The target was a YCII-related domain-containing protein from Streptococcus, possibly a single domain of it, with the sequence: MNDNAKKMAEKPIETNAFLISTQLKNVEISPEILEKEYEVSNRWHEEGLIENLFARVENDALGGGILVMRVKTLEEAEARMSELPLAPYFEKIDYEAIDKIY

The starting binder was a nanobody, numbered here sequentially rather than by an antibody scheme: QVQLQESGGGLVQAGGSLRLSCKASGIDLDDSLMTWYRQAPGKERELVALIFRSGLRATVDSVKGRFTISRDNVQNTVYLEMNNLKPEDTAVYYCNARSPKPGGKYWGQGTQVTVSS

Folding the sequences together gives this model.
């Protein structure tokens, strides 16, 4: 195996996004926090940081969300998620590195 | 051209009810966060209630159980049902839309609600 083939085999496949799934604590969230959350997520969408944001609504309450974030590392994704007004209310956040085909 | 037009305000006795309407044009109501604010004389404008496209909605504690926000996408209109009104609810009520298309934050001109004791 030549050096170029070994170097290419060791090069990590660069991801271009993270699929992020959240579960909220079972608590009531104030409208002020929801408004601020929308302001931040809308700005992220306008900047191209996220492609979509989906909300799970369970029994007329917000249960969590699903979004695709265009960052290259888990550390970047975690840092951004910590900026959200909802951050104190996440019970669980799951991150999955994904590649965008289209 | 985005326009929001409030209506339904007026003078009402304490304990009474009103329904405010906010008719939108130039935006897709289905994609917008719709919010009611109010501003009493000499005070800052304050959040009252909001509703997302999904129907997820919330009201501030001071009006919880008394006010209900709703929307009618066919009429492109958002409502604020106000029950058991109190003198402290006296304010100009403003409709606000945060829309991704066209992107921006849009305000109505306001409608006066006056609650007499």
């Amino acid at each position: 195996m030549n050096d170029n083939a070994k170097k290419m085999a060791e090069k990590p496949i660069e991801t271009n996004a993270f699929l992020i799934s959240t579960q909220l604590k079972n608590v009531e969230i104030s409208p002020e926090i929801l408004e601020k959350e929308y302001e931040v997520s809308n700005r992220w969408h306008e900047e191209g940081l996220i492609e979509n944001l989906f909300a799970r609504v369970e029994n007329d309450a917000l249960g969590g969300g699903i979004l695709v974030m265009r960052v290259k590392t888990l550390e970047e994704a975690e840092a951004r998620m910590s900026e959200l007004p909802l951050a104190p209310y996440f019970e669980k956040i799951d991150y999955e590195a994904i590649d965008k085909i289209y | 051209q985005v326009q929001l037009q409030e209506s339904g305000g007026g003078l009402v006795q304490a304990g009474g009810s009103l329904r405010l309407s906010c008719k939108a044009s130039g935006i897709d109501l289905d994609d917008s966060l719709m919010t009611w604010y109010r501003q009493a004389p000499g005070k800052e404008r304050e959040l009252v209630a909001l509703i997302f496209r999904s129907g997820l909605r919330a009201t501030v504690d001071s009006v919880k159980g008394r006010f209900t926000i709703s929307r009618d996408n066919v009429q492109n209109t958002v409502y604020l049902e106000m029950n058991n009104l109190k003198p402290e609810d006296t304010a100009v009520y403003y409709c606000n839309a945060r829309s991704p298309k066209p992107g921006g934050k849009y305000w109505g001109q306001g409608t006066q609600v006056t609650v007499s004791s």

The site comprised an acidic helical face of the target, bearing Pro31, Leu34, Glu35, Tyr38 and Glu39, and a neighbouring strand bearing Ala61 and Leu62. The nanobody met it with all three complementarity-determining regions (CDRs) and part of its framework. All structures and changes in binding were predicted computationally, and none was confirmed by measurement.

## Phe52Leu and Lys105Ile

Predicted binding dropped sharply given Phe52Leu in CDR2 and Lys105Ile in CDR3. Phe52 had rested against the target's Leu34 and Tyr38, while Lys105 had formed a salt bridge with its Glu39. The mutant gave up both an aromatic ring and a complementary charge, and could not be placed reliably on the target.

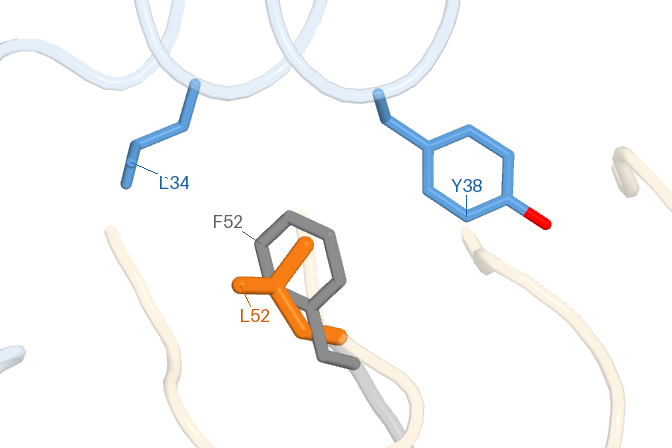
Phe52Leu overlaid on the earlier pose near target Leu34 and Tyr38, with the old side chain gray, the new one orange and target residues blue. Throughout, dashed lines are the polar contacts of just the one model drawn; the discussion ignores those that don't recur across predictions.

## Phe52Ser and Leu56His

The Phe52Ser/Leu56His mutant was predicted to bind far less avidly than the working design, still the starting nanobody. Leu56, also in CDR2, had lain against the target's Ala61 and Leu62. No dependable pose emerged, plausibly because both replacements set polar groups against largely hydrophobic surfaces.

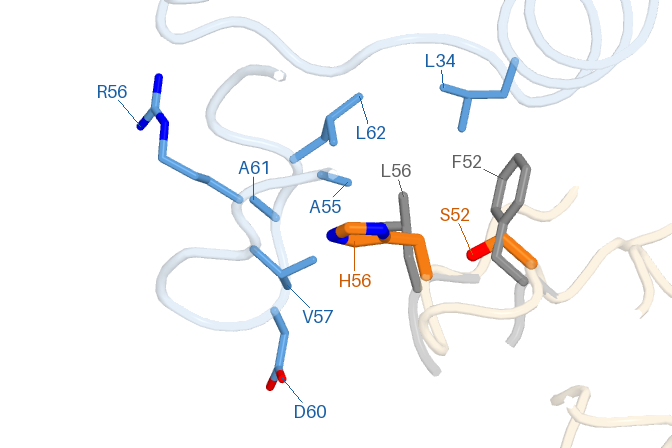
Phe52Ser and Leu56His overlaid on the earlier pose, with target residues including Leu34, Ala61 and Leu62.

## Leu33Ile and Arg98Lys

Introduced into the working design, Leu33Ile in CDR1 and Arg98Lys in CDR3 produced a predicted loss in binding. Both original residues had contacted the target's Tyr38, and Arg98 had also formed salt bridges with its Glu35 and Glu39. Although the replacements preserved hydrophobicity and charge, the pose became uncertain, and this mutant could not show which was responsible.

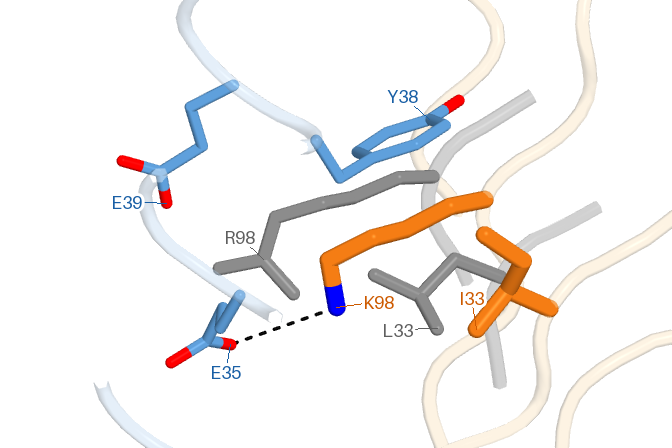
Leu33Ile and Arg98Lys with target Glu35, Tyr38 and Glu39.

## Phe52Leu

Incorporating Phe52Leu alone was expected to reduce affinity greatly. Even with Lys105 intact, no reliable pose was found, so this replacement was sufficient for a loss like that of the first mutant. Leucine is hydrophobic but lacks the broad, flat face that phenylalanine had presumably offered the target's Leu34 and Tyr38.

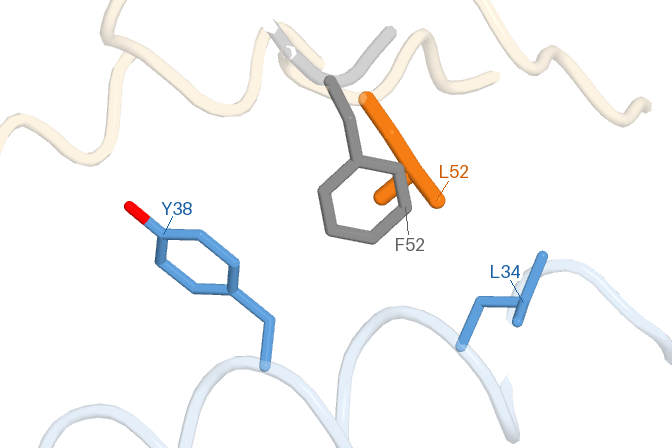
Phe52Leu with target Leu34 and Tyr38.

## Leu50Phe and Pro100Arg

The model suggested that Leu50Phe in CDR2 and Pro100Arg in CDR3 severely hindered recognition of the target. Leu50 had nestled among the target's Pro31, Leu34 and Glu35, whereas Pro100 had made no consistent contact. The mutant had no trustworthy pose. A ring may have crowded the helix, or removing proline may have loosened CDR3.

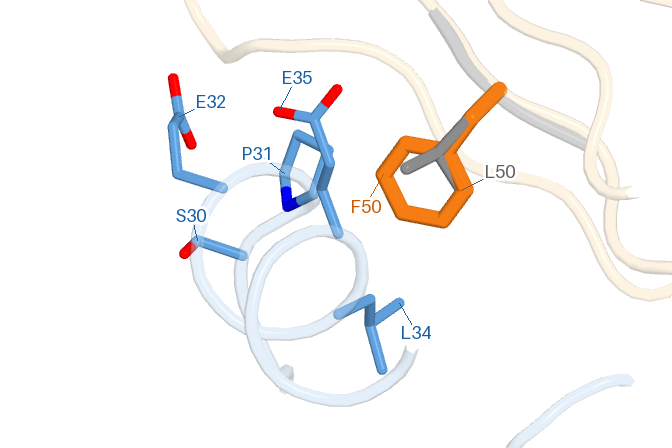
Leu50Phe overlaid on the earlier pose, with target residues including Pro31, Leu34 and Glu35.

## Arg98Lys

Predicted binding stayed about level given Arg98Lys alone, and the replacement was not retained. Lysine kept the salt bridge to the target's Glu35 and the packing and backbone hydrogen bond with its Tyr38. It touched Glu39 without forming the second bridge, and the binder's Leu47 lost contact with target Glu32. A long, positive side chain seemed adequate here, which implicated Leu33Ile, alone or in combination, in the earlier loss.

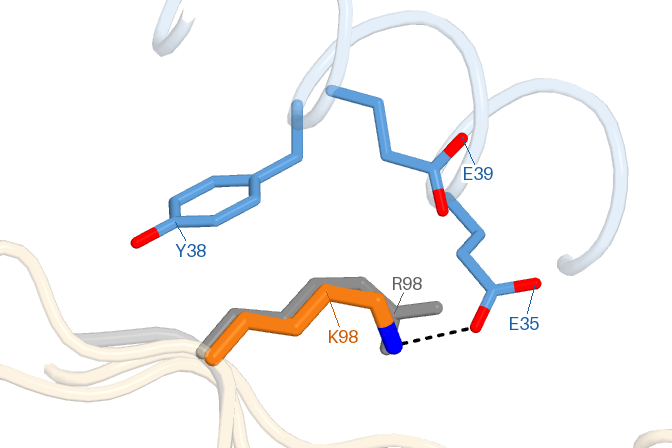
Arg98Lys with target Glu35, Tyr38 and Glu39.

## Ser32Ala

The Ser32Ala mutant was judged likely to bind about as well as the working design. Neither serine nor alanine at this CDR1 position made a persistent contact with the target, so the hydroxyl appeared dispensable. The working design was unchanged.

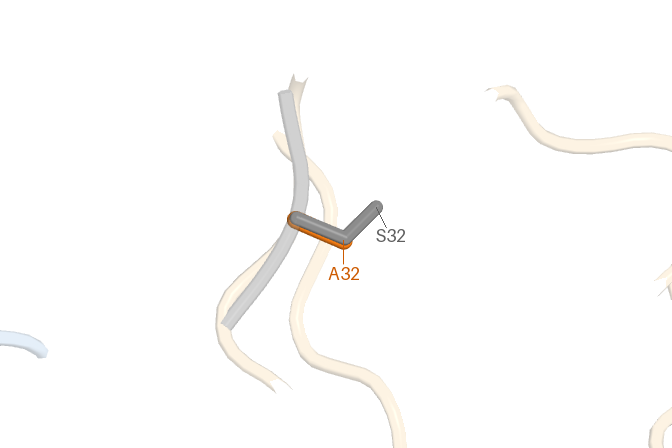
Ser32Ala, with no target residue close enough to be drawn.

## Leu56Phe

Introduced into the working design, Leu56Phe produced a computed loss in binding. Leucine had fitted against the target's Ala61 and Leu62, but the mutant could not be positioned with confidence. Hydrophobicity alone was apparently insufficient, and a rigid ring may have suited this spot poorly, as histidine perhaps had earlier.

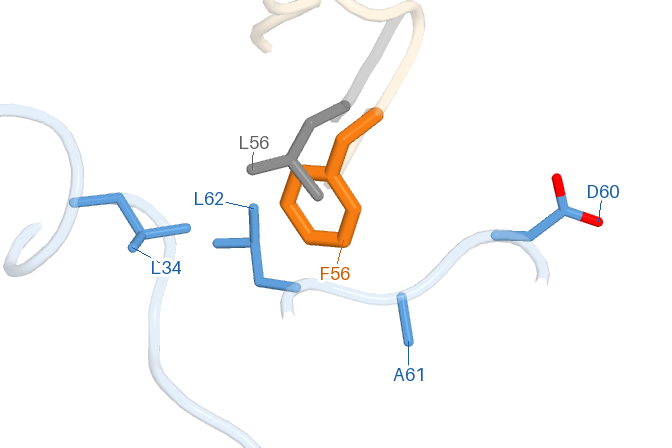
Leu56Phe with target Leu34, Asp60, Ala61 and Leu62.

## Leu50Trp and Arg98His

Incorporating Leu50Trp and Arg98His was expected to reduce affinity markedly. No credible pose remained. Tryptophan added considerable bulk where leucine had met the target's Pro31, Leu34 and Glu35, while histidine, short and mostly uncharged, was a poor substitute for arginine between its glutamates. Either could have accounted for the result.

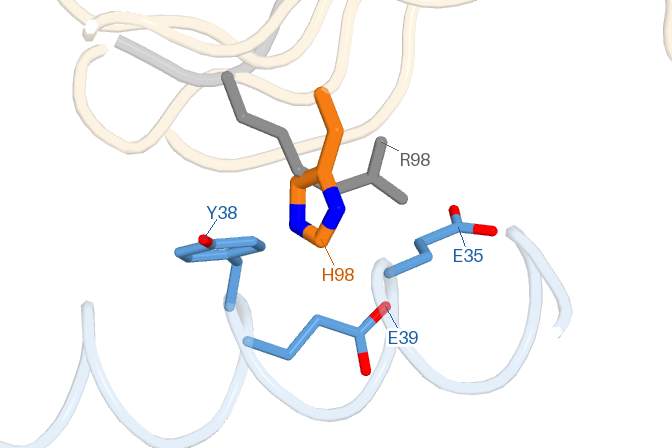
Arg98His with target Glu35, Tyr38 and Glu39.

## Gly55Tyr and Gly103Thr

The model suggested that Gly55Tyr in CDR2 and Gly103Thr in CDR3 greatly enhanced recognition, and this mutant became the working design. Neither glycine had made a lasting contact. Tyr55 now lay across the target's Ala55, Val57, Ala61 and Leu62, and formed a hydrogen bond with Leu62, backbone to backbone. Thr103 only grazed target Glu46.

Nearby, the binder's Leu56 shifted from target Leu62 to Leu34, which Phe52 released. Its Leu33 gained contact with target Glu35, and its Leu47 left Glu32. Covering the hydrophobic strand surface with a large ring was the likelier source of the gain, although neither replacement was tested alone.

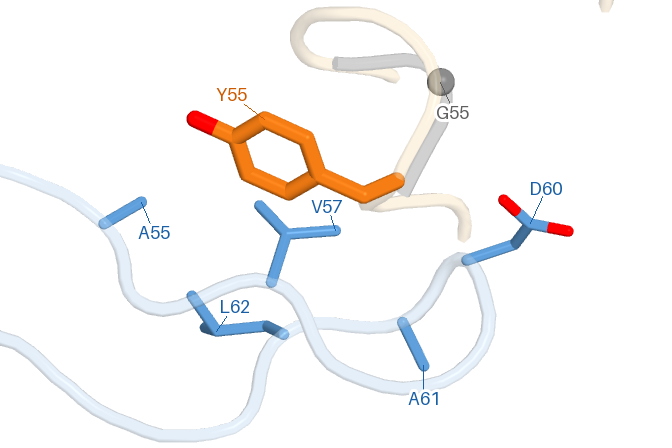
Gly55Tyr, with the old binder overlaid on the new pose, beside target Ala55, Val57, Ala61 and Leu62.

## Tyr55Ile and Leu56Pro

Predicted binding dropped given Tyr55Ile and Leu56Pro, so both original residues were kept. Ile55 only brushed the target's Ala55 and Leu62, without tyrosine's broad packing or backbone hydrogen bond. Pro56 contacted target Ala61 and Leu62 in place of Leu34. The shorter side chain at 55 probably covered the strands less well, but proline may also have distorted CDR2.

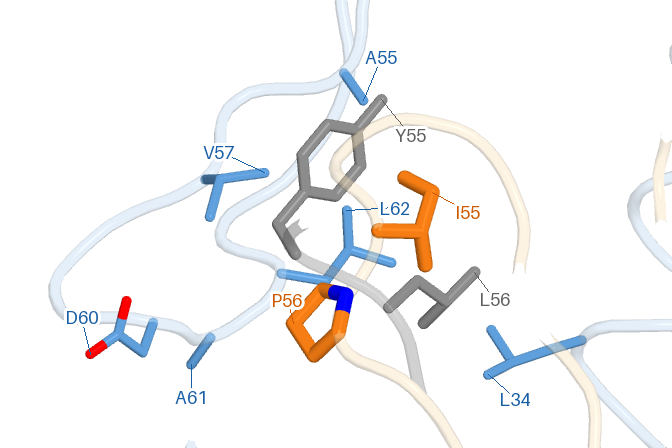
Tyr55Ile and Leu56Pro with target residues including Leu34, Ala55, Val57 and Leu62.

## Ser99Pro and Pro100Val

The Ser99Pro/Pro100Val mutant was predicted to bind more avidly than the working design, and replaced it. Ser99 had made no regular contact, and Pro100 had by now only skimmed the target's Tyr38. Val100 packed against that tyrosine and formed a backbone hydrogen bond with it, while Pro99 lightly touched target Tyr38 and Asn42.

The binder's Thr103 settled against target Glu46 and its Leu47 regained Glu32, although its Arg98 ceased packing on Glu39. Moving the proline by one position may have reshaped CDR3 and freed a backbone amide, which proline lacks, for hydrogen bonding.

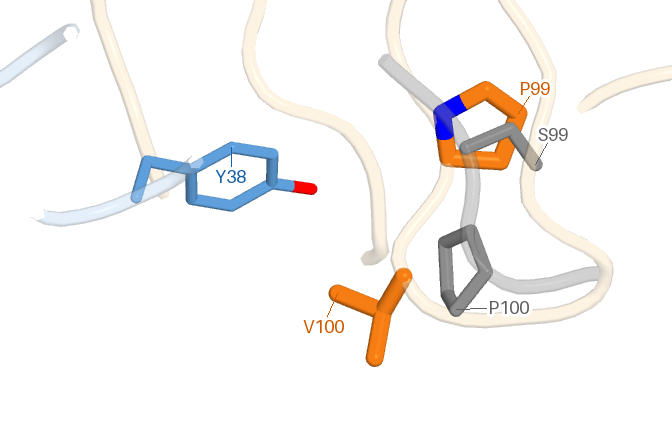
Ser99Pro and Pro100Val with target Tyr38.

## Pro102Thr

Introduced into the working design, Pro102Thr in CDR3 produced a predicted gain in binding and was carried forward. Proline had made no stable contact, whereas threonine formed a backbone hydrogen bond with the target's Asn42 and another hydrogen bond with its Glu46. The binder's Pro99 and Lys101 also gained backbone hydrogen bonds to Asn42, and Lys101 packed against target His45. Supplying an amide and a hydroxyl seemingly allowed the loop to settle along this polar stretch of helix.

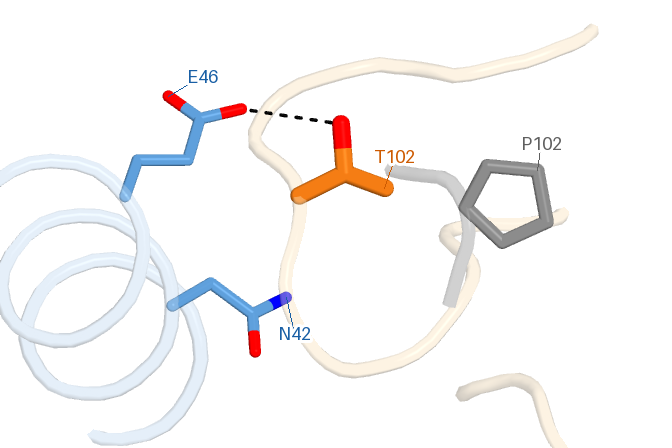
Pro102Thr, with the old binder overlaid on the new pose, beside target Asn42 and Glu46.

## Val100Ala

Incorporating Val100Ala was not expected to alter affinity appreciably, and valine was kept. Alanine preserved the backbone hydrogen bond with the target's Tyr38 but no longer packed against it, suggesting that the backbone mattered more than the side chain here. Hydrogen bonds from the binder's Tyr55 to target Leu62 and from its Thr102 to Glu46 also disappeared, and the contacts did not explain why these losses were tolerated.

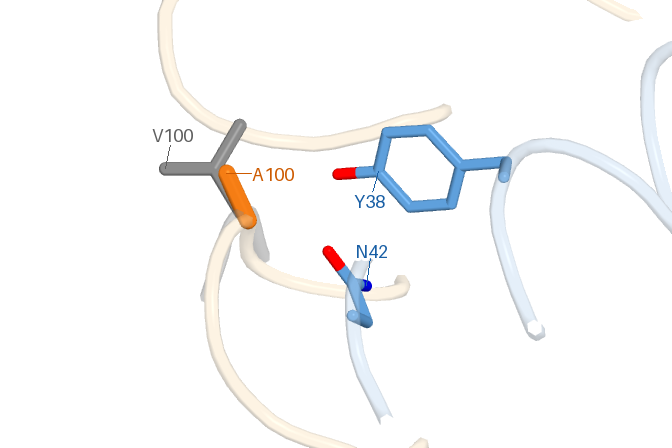
Val100Ala with target Tyr38 and Asn42.

## Leu33Ser

The model suggested that Leu33Ser hindered recognition, and it was not adopted. Serine still touched the target's Tyr38 but lacked the backbone hydrogen bond that leucine by then made with it. The binder's Leu50 and Leu56 gained contact with Tyr38, and its Arg98 with Glu39. However, framework Tyr37 lost its hydrogen bond to target Glu35, Leu47 left Glu32, and Leu50 left Pro31. Together with the isoleucine mutant, this suggested that leucine's size and shape helped seat the binder on the helix.

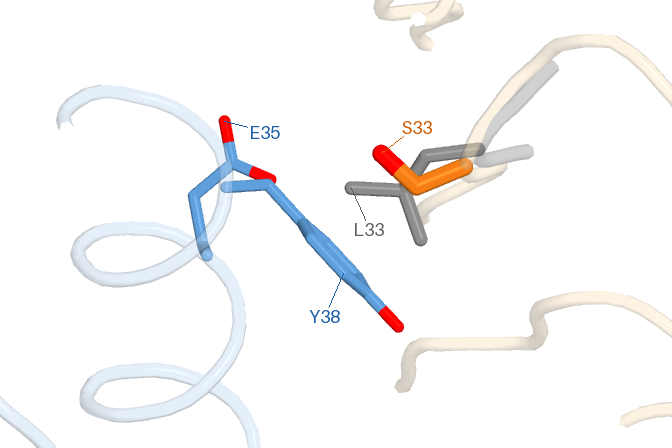
Leu33Ser with target Glu35 and Tyr38.

## Phe52Ile and Ser54Asp

Predicted binding dropped given Phe52Ile and Ser54Asp in CDR2, and the working design stood. Isoleucine still contacted the target's Tyr38, and aspartate, like serine, only grazed its Asp60, so the contacts alone did not explain the loss. Removal of the ring, or repulsion between the two aspartates, may have contributed.

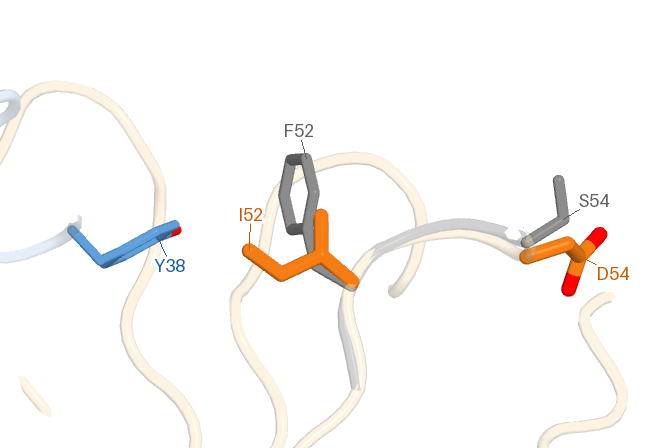
Phe52Ile and Ser54Asp with target Tyr38.

## The final design

The best design carried Gly55Tyr, Ser99Pro, Pro100Val, Pro102Thr and Gly103Thr. It had a confidently modelled interface and was predicted to bind far better than the starting nanobody.

Its sequence was: QVQLQESGGGLVQAGGSLRLSCKASGIDLDDSLMTWYRQAPGKERELVALIFRSYLRATVDSVKGRFTISRDNVQNTVYLEMNNLKPEDTAVYYCNARPVKTTGKYWGQGTQVTVSS

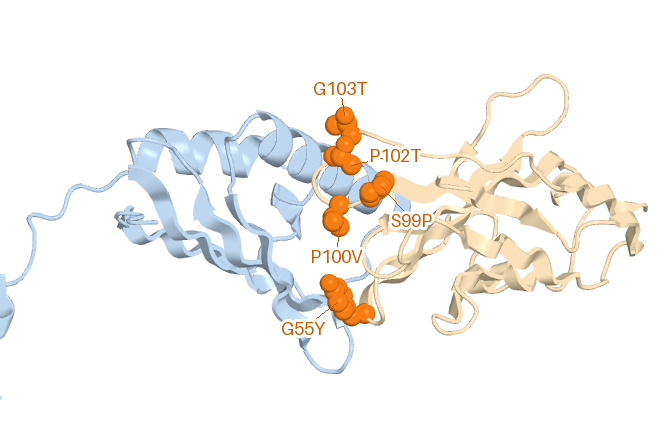
The final complex, with the target pale blue, the binder pale orange and side chains that differ from the start as orange spheres.

The predictions favored a binder that surrounded the target's Tyr38 with leucine at position 33, an aromatic ring at 52 and a long, positive side chain at 98, where arginine or lysine paired with target Glu35. Leucines at binder positions 50 and 56 suited the surface around target Leu34, and tyrosine at 55 covered the hydrophobic strands. The framework contributed packing around target Pro31, a hydrogen bond from Tyr37 to Glu35, and a salt bridge from Lys64 to Glu28.

In CDR3, the predictions favored proline at 99, valine or alanine at 100, and threonines at 102 and 103, presenting backbone groups and hydroxyls to the target's Tyr38, Asn42 and Glu46. They disfavored removing the ring at binder position 52, shrinking Leu33, introducing a ring at 56 or keeping proline at 102. On the weaker evidence of paired replacements, they also argued against aromatic bulk at 50, a shorter side chain at 55 and loss of the positive charge at 98.